Q: The target is PTS cellobiose transporter subunit IIB from an unclassified Enterococcus: MEKVVFIDRSTLAGSLIKIFARNIQMLSEDQISVTVLTPERLASYRFSQEKIVLVDPLLSLTDPMIHQTIPPRIKRLSFPAKHYSGMNTEGILELIQQA

The starting binder is an antibody Fv: VH: EVKLEESGGGLVQPGGSMKLSCAASGFTFKEYEMDWVRQSPEKGLEWVAEIDNYNSGGAIHYAESVKGRFTVSRDDSKSSVYLQMNSLRAEDTGIYYCSGYDYLYWGQGTLVTVSA VL: QVVLTQSPGIMSASPGEKVTITCSASSSVLVVYWFQQKPGTSPKLWIYSTNYLRSGVPARFRGSGSGTSYSLTISRMEAEDAATYYCQQLGKEPFTFGGGTKLEIK

In silico complex, binder last:
């Protein structure tokens, strides 16, 4: 089982990031586990074996809250805008698998 | 292996109160948002409330029809979610389900009847 | 709130027939989930995010749609497919459900 983190700027129910997270888990038949964090909760999150962090495209990877709190050993990317806006779950799954 | 089990339903008078429980097992409960959904012959399936997981800030969301009357809460140490229902009305009658993992898992439901 | 209108409300199909159930939204929605429910049981997730089959759902089922127009299709009806099907929209609170389509076997 691969562990992945998504950073979601929204606390609204049904956010696109939350939908992506659970759809990735279902589509991968639980071979990928996704933890969804807000930026505020990222500071207290203890990273261990996470493969990648994908960040809401409306947040900046250079934001100190994002940049300084993710361990350097962990790959981080923004959700590609094309996959995000088009609800391309398979594209995100492929991105995770190739990391 | 995943199991959700609702309890606490029954007969209650209008204006009364009732607390529903949902016990979960077979997954890492604290990492998932949990929902309450109810079903009645008159209104069909109706979303009631959601409580986000801890890592997403634990935000609580209610359907407008229950705001101010219902309170959802969770206890991650007991893998449980609760629905406190106050000021109950006849229109709140129905089978109440808890659901998790983005509606993948559902309990069997517990019947709430609000009748004089 | 977004109103989901399912059509038809009730229908019958013979074994082997193609079945199409529609779900129309009053305004554009993000994705639609489909649930199957048989009497005396809870709803079961059947199709998630418009077009993905839940693991174990037969390949004869297909989900499609975008914007305000969504459908569930069964390429060849089987007796076990007789149930009530509900759509649900996700993306705008409240997460409303359609009124259901009761599908009966002939």
């Amino acid at each position: 089982m691969e562990k992945v983190v998504f950073i979601d700027r929204s606390t609204l129910a049904g956010s696109l990031i939350k939908i992506f997270a659970r759809n990735i888990q279902m589509l991968s038949e639980d071979q990928i586990s996704v933890t969804v964090l807000t930026p505020e909760r990222l500071a207290s999150y203890r990273f261990s074996q996470e493969k990648i962090v994908l960040v809401d495209p409306l947040l900046s990877l250079t934001d100190p809250m994002i940049h300084q709190t993710i361990p350097p050993r962990i790959k981080r990317l923004s959700f590609p805008a094309k996959h995000y806006s088009g609800m391309n779950t398979e594209g995100i799954l492929e991105l995770i698998q190739q990391a | 292996e995943v199991k959700l089990e609702e309890s606490g339903g029954g007969l209650v008078q209008p204006g009364g109160s009732m607390k529903l429980s949902c016990a979960a097992s077979g997954f890492t409960f604290k990492e998932y948002e949990m929902d309450w959904v109810r079903q009645s012959p008159e209104k069909g399936l109706e979303w009631v409330a959601e409580i986000d997981n801890y890592n997403s800030g634990g935000a609580i969301h209610y359907a407008e029809s229950v705001k101010g009357r219902f309170t959802v809460s969770r206890d991650d140490s007991k893998s449980s979610v609760y629905l406190q229902m106050n000021s109950l009305r006849a229109e709140d009658t129905g089978i109440y389900y808890c659901s998790g993992y983005d509606y993948l898992y559902w309990g069997q439901g517990t019947l709430v009847t609000v009748s004089a | 709130q977004v109103v989901l209108t399912q059509s038809p409300g009730i229908m019958s199909a013979s074994p082997g027939e193609k079945v199409t159930i529609t779900c129309s939204a009053s305004s554009s929605v993000l994705v639609v989930y489909w649930f199957q429910q048989k009497p005396g049981t809870s709803p079961k997730l059947w199709i998630y995010s418009t077009n993905y089959l839940r693991s174990g759902v037969p390949a004869r089922f297909r989900g499609s749609g975008s914007g305000t127009s969504y459908s569930l299709t069964i390429s060849r009806m089987e007796a076990e497919d007789a149930a009530t099907y509900y759509c649900q929209q996700l993306g705008k609170e409240p997460f409303t459900f359609g009124g259901g389509t009761k599908l009966e076997i002939k």

Where do they meet?

A: CDR-H3 and the light chain gather around a target helix bearing Arg22, Asn23, Gln25 and Met26. H:Glu33 and H:Asp52 form salt bridges with Arg22 and Lys18, CDR-H2 meets the strand around Val36, and both chains touch the Ala13 loop.

H: and L: mark the binder's heavy and light chains, and unprefixed residues are the target's. Numbering is sequential along each chain. All structures and binding effects here are computed predictions, not experimental findings. Each candidate is compared with its parent, the best design so far.

Q: How would binding shift with H:p.Tyr101Phe?

A: It is predicted to weaken sharply. This CDR-H3 tyrosine rests against Gln25 and Met26 and hydrogen-bonds to Gln25 and Asp30. No reliable pose emerges with phenylalanine, suggesting that the hydroxyl is an anchor.

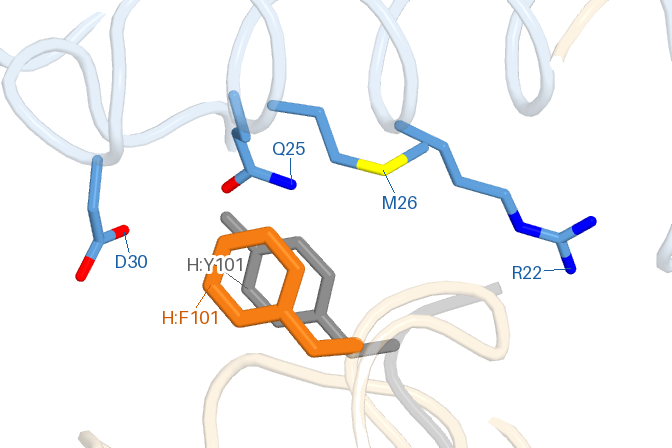
H:p.Tyr101Phe beside Gln25, Met26 and Asp30, with the old side chain gray, the new one orange and target residues blue. Here and below, any dashes link polar atoms that lie close in one sampled model; only those that persist from model to model count as bonds in the text.

Q: What does H:p.Tyr101Gln/L:p.Tyr48His do to recognition?

A: Predicted recognition suffers badly. Both tyrosines contact Met26, and framework L:Tyr48 also touches Asn23 and bonds to Leu27's backbone. The candidate cannot be placed confidently, and neither mutation can be singled out.

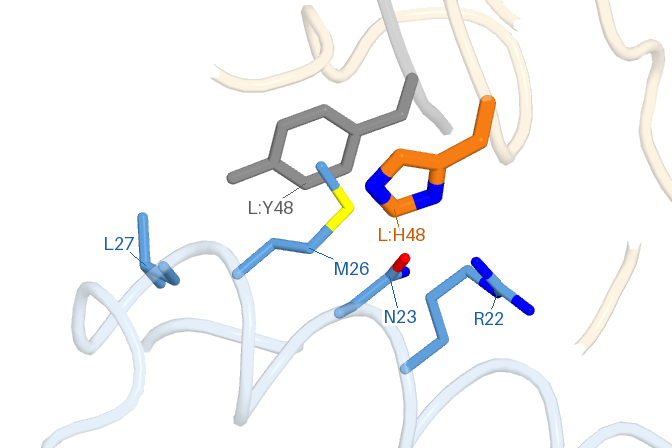
L:p.Tyr48His beside Asn23, Met26 and Leu27.

Q: Is the binder improved by L:p.Tyr52Val?

A: It appears not; modelled binding is far worse. The CDR-L2 tyrosine lies against Leu27, Thr89 and Glu90. Valine may be too short to reach them, though there is no dependable pose to check.

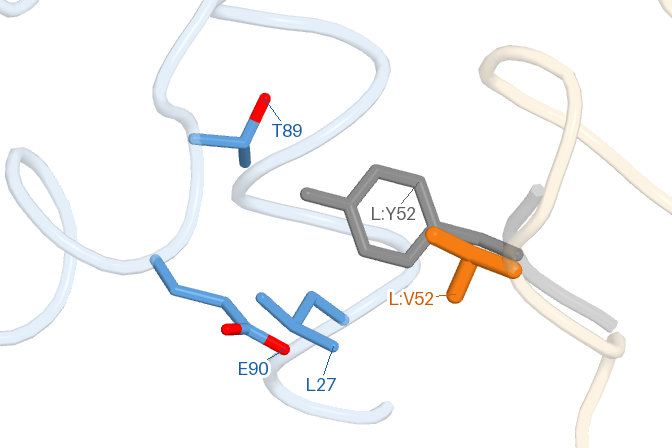
L:p.Tyr52Val beside Leu27, Thr89 and Glu90.

Q: Would skipping H:p.Leu104Pro mean missing a better binder?

A: No, expected binding declines steeply, and the pose becomes uncertain. Leucine touches Met26; proline may sacrifice that contact and distort the CDR-H3 backbone.

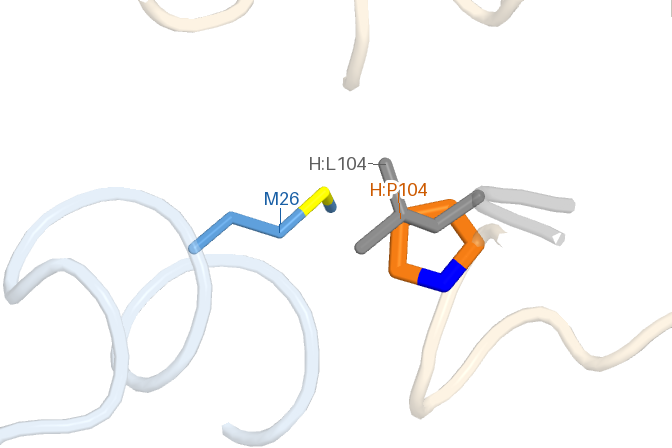
H:p.Leu104Pro beside Met26.

Q: Rate H:p.Gly57Gln/L:p.Ser49His: helps, hurts, or neutral?

A: It hurts greatly in the prediction. H:Gly57 grazes Thr38 and Arg41, while L:Ser49 hydrogen-bonds to Asn23. Crowding is possible, but without a trustworthy pose the cause stays open.

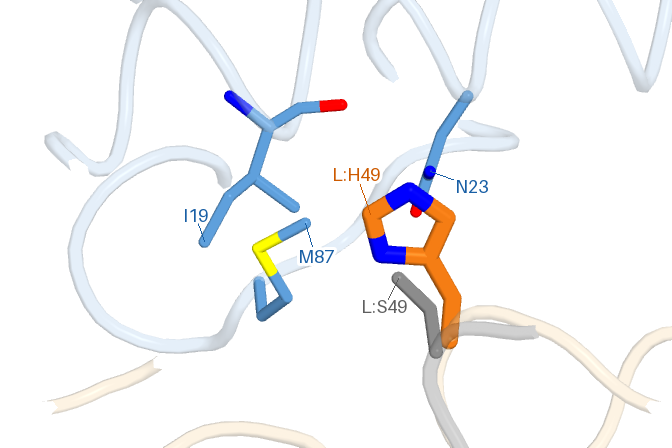
L:p.Ser49His laid onto the parent's pose, beside Ile19, Asn23 and Met87.

Q: How would binding change with H:p.Tyr101Lys/L:p.Gly91Thr?

A: It is expected to weaken severely, with no convincing pose. Lysine probably cannot reproduce the tyrosine's ring packing and hydrogen bonds, although enlarging L:Gly91, which skims Gly14, could also contribute.

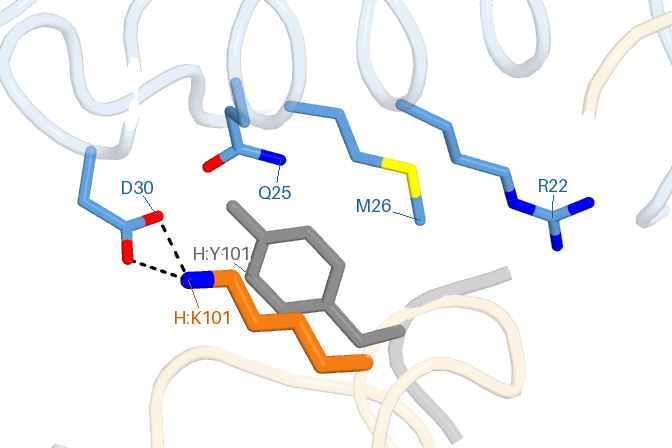
H:p.Tyr101Lys beside Gln25, Met26 and Asp30.

Q: How does H:p.Asp102Leu/L:p.Tyr52Leu affect recognition?

A: Predicted recognition improves greatly, and this becomes the parent. H:Asp102 touches Arg22, whereas leucine also reaches Ile19, plausibly suiting that hydrophobic part of the helix. L:Leu52 keeps the tyrosine's partners. L:Val31 now meets Ile19 too, and L:Ser49 switches its hydrogen bond from Asn23 to Thr89. The credit belongs to the pair.

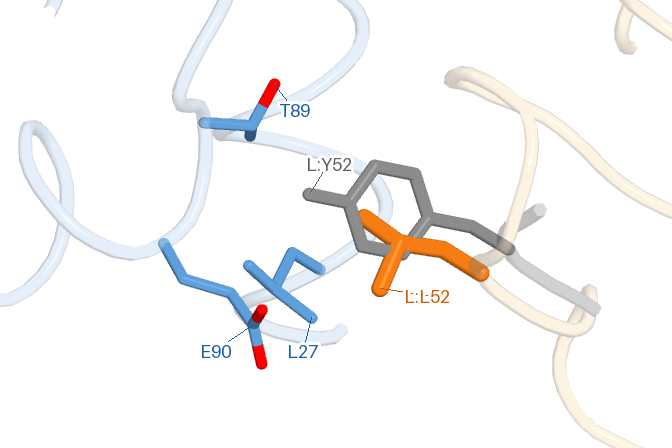
L:p.Tyr52Leu beside Leu27, Thr89 and Glu90.

Q: Does L:p.Glu93Thr improve the binder?

A: Apparently not; computed binding hardly changes, so the parent stays. Either CDR-L3 residue only brushes Ala13. H:His61 loses its bond to Ala13's backbone and L:Leu52 its Glu90 contact, at little apparent cost.

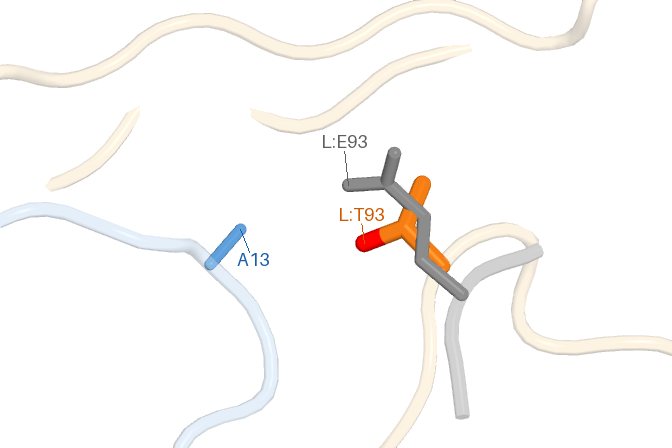
L:p.Glu93Thr beside Ala13.

Q: Would I miss a better binder by omitting H:p.Tyr54Glu/H:p.Tyr101Phe?

A: No, predicted binding falls sharply. H:Glu54 trades packing against Arg41 for a salt bridge. H:Phe101 loses Met26 and the bonds to Gln25 and Asp30, while H:His61 releases Thr11 and Ala13. Given its earlier result alone, phenylalanine is the likelier cause.

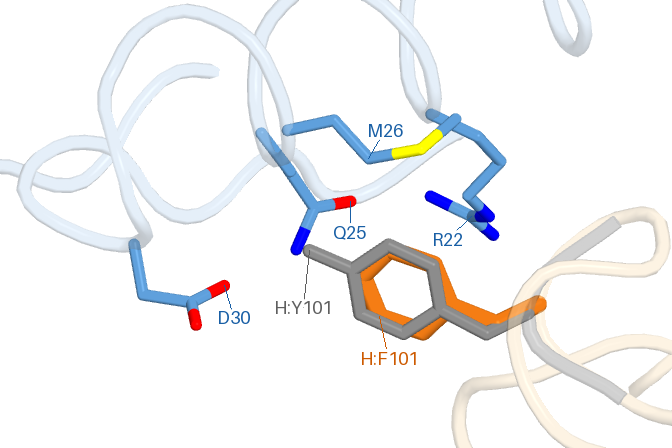
H:p.Tyr101Phe beside Arg22, Gln25, Met26 and Asp30.

Q: Does H:p.Gly57Asn help, hurt, or do neither?

A: It is neutral in the model and is not kept. Unlike glycine, this CDR-H2 asparagine hydrogen-bonds to Thr38 and Arg41, but H:Ser56 loses its bond to Val36's backbone, perhaps cancelling the gain.

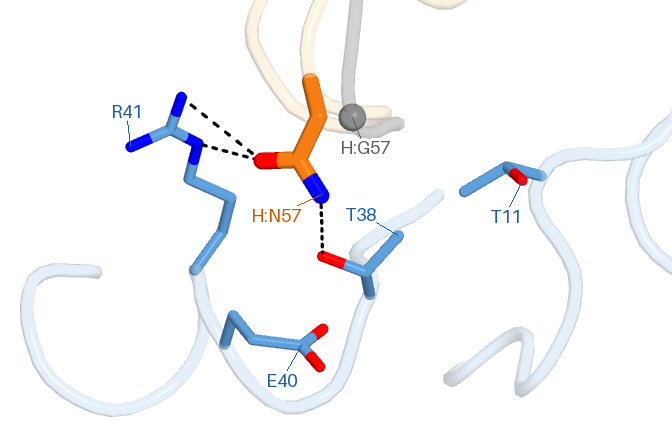
H:p.Gly57Asn beside Thr38 and Arg41.

Q: How would binding shift with H:p.Tyr54Glu alone?

A: No real shift is predicted, and the parent stands. The backbone bond to Arg41 survives, and a salt bridge replaces ring packing in a seemingly even trade. That further implicates H:Phe101 in the paired candidate.

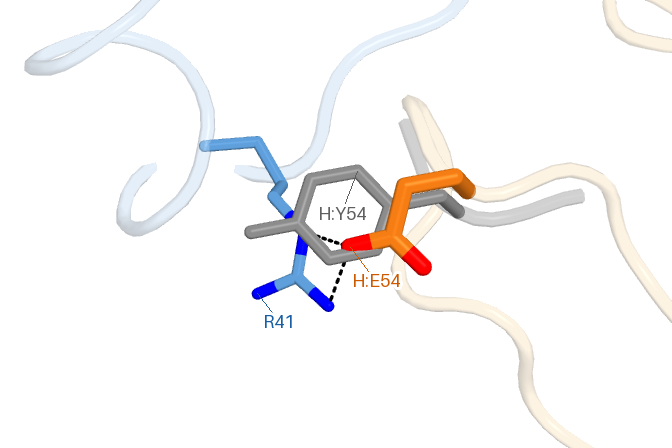
H:p.Tyr54Glu beside Arg41.

Q: What is the effect of H:p.Glu50Leu on recognition?

A: Modelled recognition suffers greatly. The CDR-H2 glutamate only skims Ala13 and Gly14. Leucine settles against Ala13, but the H:Asp52 bridge to Lys18, H:Tyr32 packing against Arg22 and H:Tyr54 bond to Arg41 disappear. It may nudge the heavy chain out of position.

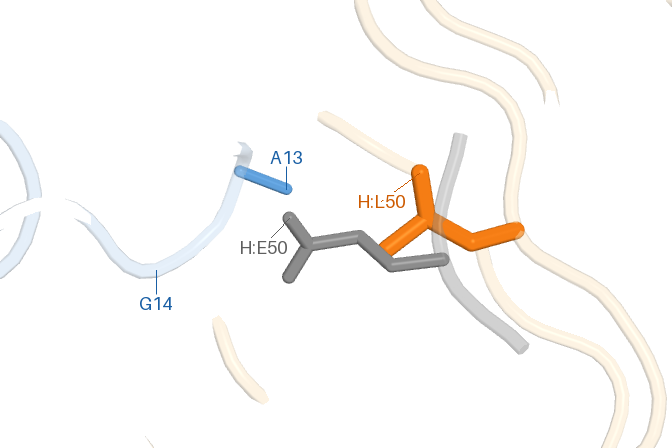
H:p.Glu50Leu beside Ala13 and Gly14.

Q: Is H:p.Tyr32Arg/H:p.Asn53Asp an improvement?

A: It appears not; predicted binding worsens greatly. In CDR-H1, arginine bonds to Val34's backbone in place of tyrosine's contacts with Arg22 and Gln25. H:Asp53 loses asparagine's faint touch on Arg22, and the H:Glu33 salt bridge breaks. A looser hold on Arg22 may explain the result.

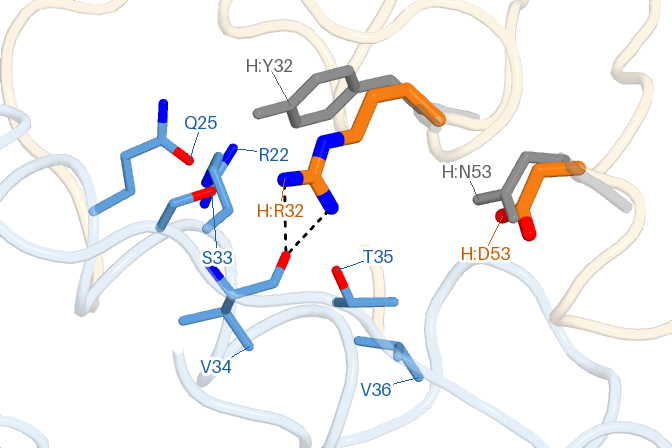
H:p.Tyr32Arg/H:p.Asn53Asp beside Arg22, Gln25 and Val34.

Q: Would skipping L:p.Phe95Met mean missing a better binder?

A: Yes, it is predicted to bind better and becomes the parent. Phenylalanine contacts Ala13 and Gly14, while methionine keeps only Ala13, and L:Leu52 leaves Glu90. However, L:Glu93 gains a hydrogen bond to Ala13's backbone. The flexible methionine may let CDR-L3 fit this loop better.

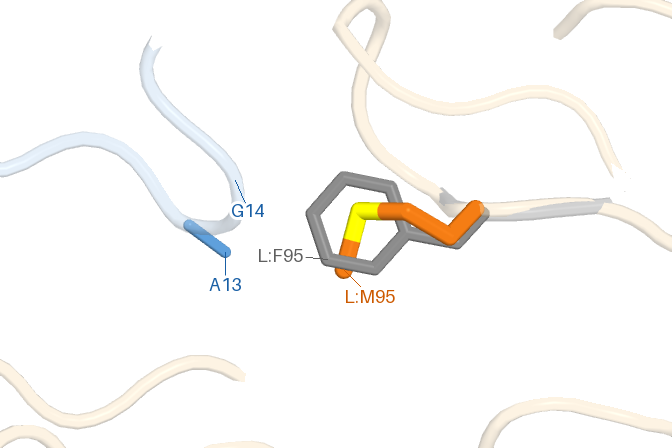
L:p.Phe95Met beside Ala13 and Gly14.

Q: Rate L:p.Tyr48Asn/L:p.Glu93Leu: helps, hurts, or neutral?

A: It hurts computed binding severely. L:Asn48 scarcely reaches Asn23 and loses Met26 and Leu27. L:Leu93 exchanges the Ala13 bond for contact with Leu12, and H:His61 releases Thr11 and Ala13. Either mutation could be responsible.

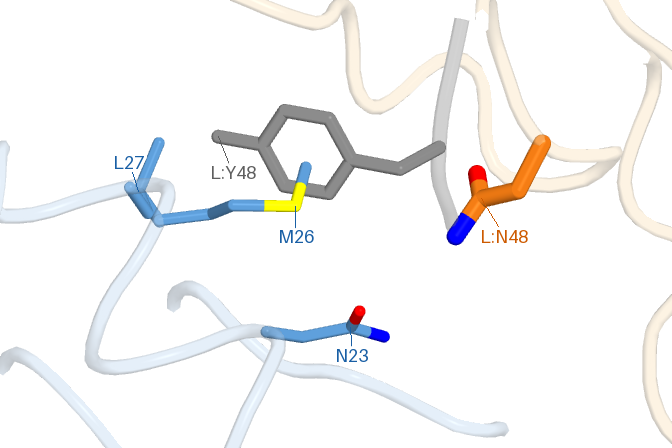
L:p.Tyr48Asn beside Asn23, Met26 and Leu27.

Q: How would binding respond to L:p.Tyr48Phe?

A: It is expected to stay about level, so the parent remains. Phenylalanine still covers Asn23 and Met26 and leans against Leu27 instead of bonding to its backbone. Here the ring seems to matter more than the hydroxyl.

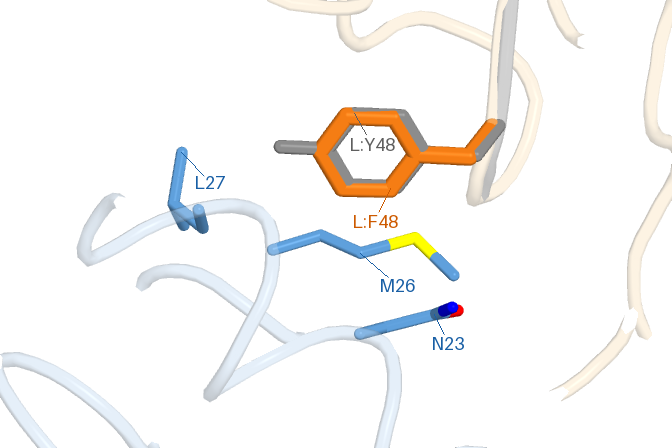
L:p.Tyr48Phe beside Asn23, Met26 and Leu27.

Q: What does H:p.Ser56Asp/L:p.Gly91Met do to recognition?

A: Predicted recognition suffers. H:Asp56 gives up serine's bond to Val36's backbone and sits near Asp8, where like charges probably repel. L:Met91 reaches Leu16, but its separate effect is unknown.

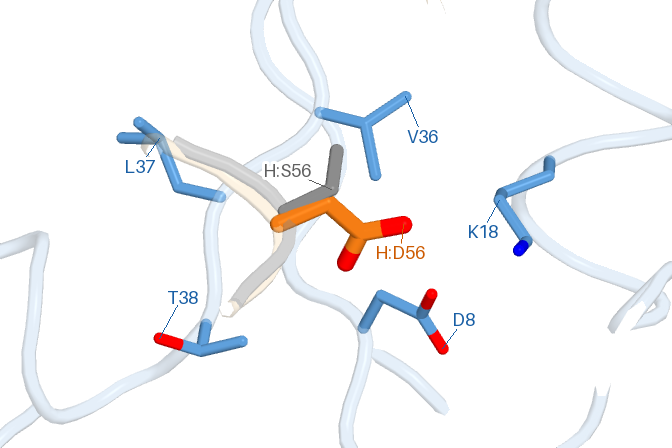
H:p.Ser56Asp beside Asp8, Lys18 and Val36.

Q: Is the binder improved by H:p.Tyr101His/L:p.Leu90Phe?

A: It appears not; modelled binding worsens. Histidine preserves the packing and the Gln25 bond but misses Asp30, while L:Phe90 touches Ile19 as leucine does. The lost Asp30 bond is a plausible cause, though not an isolated one.

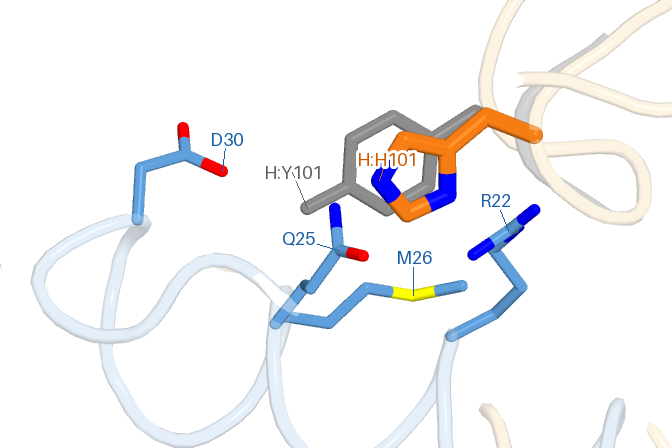
H:p.Tyr101His beside Gln25, Met26 and Asp30.

Q: Which design is best overall?

A: The one carrying H:p.Asp102Leu/L:p.Tyr52Leu/L:p.Phe95Met, which has a confidently modelled interface and is predicted to bind far better than the start: VH: EVKLEESGGGLVQPGGSMKLSCAASGFTFKEYEMDWVRQSPEKGLEWVAEIDNYNSGGAIHYAESVKGRFTVSRDDSKSSVYLQMNSLRAEDTGIYYCSGYLYLYWGQGTLVTVSA VL: QVVLTQSPGIMSASPGEKVTITCSASSSVLVVYWFQQKPGTSPKLWIYSTNLLRSGVPARFRGSGSGTSYSLTISRMEAEDAATYYCQQLGKEPMTFGGGTKLEIK

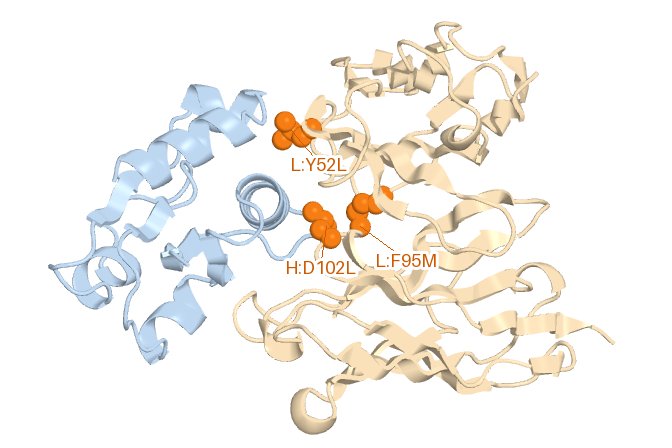
The whole final complex, with the target pale blue, the binder pale orange and side chains that differ from the start as orange spheres.

Q: What does this target want from a binder?

A: Along the helix, the predictions favor H:Tyr101, whose ring and hydroxyl together engage Gln25, Met26 and Asp30. Around it they favor hydrophobic packing: H:Leu104 and either tyrosine or phenylalanine at L:48 against Met26, plus the jointly introduced H:Leu102 and L:Leu52 against Ile19 and Leu27.

At the Ala13 loop, they favor flexible L:Met95, with polar H:Glu50 and H:His61 bonding to the target's backbone. The best model also retains acidic H:Glu33 and H:Asp52 opposite Arg22 and Lys18, and H:Tyr32 against Arg22. Extra polar contacts near Arg41 bring no predicted gain.

The predictions argue against replacing H:Tyr101, and against proline at H:104, valine at L:52 and leucine at H:50. More tentatively, they discourage losing the six-membered ring at L:48 or placing an acid at H:56, beside the target's Asp8.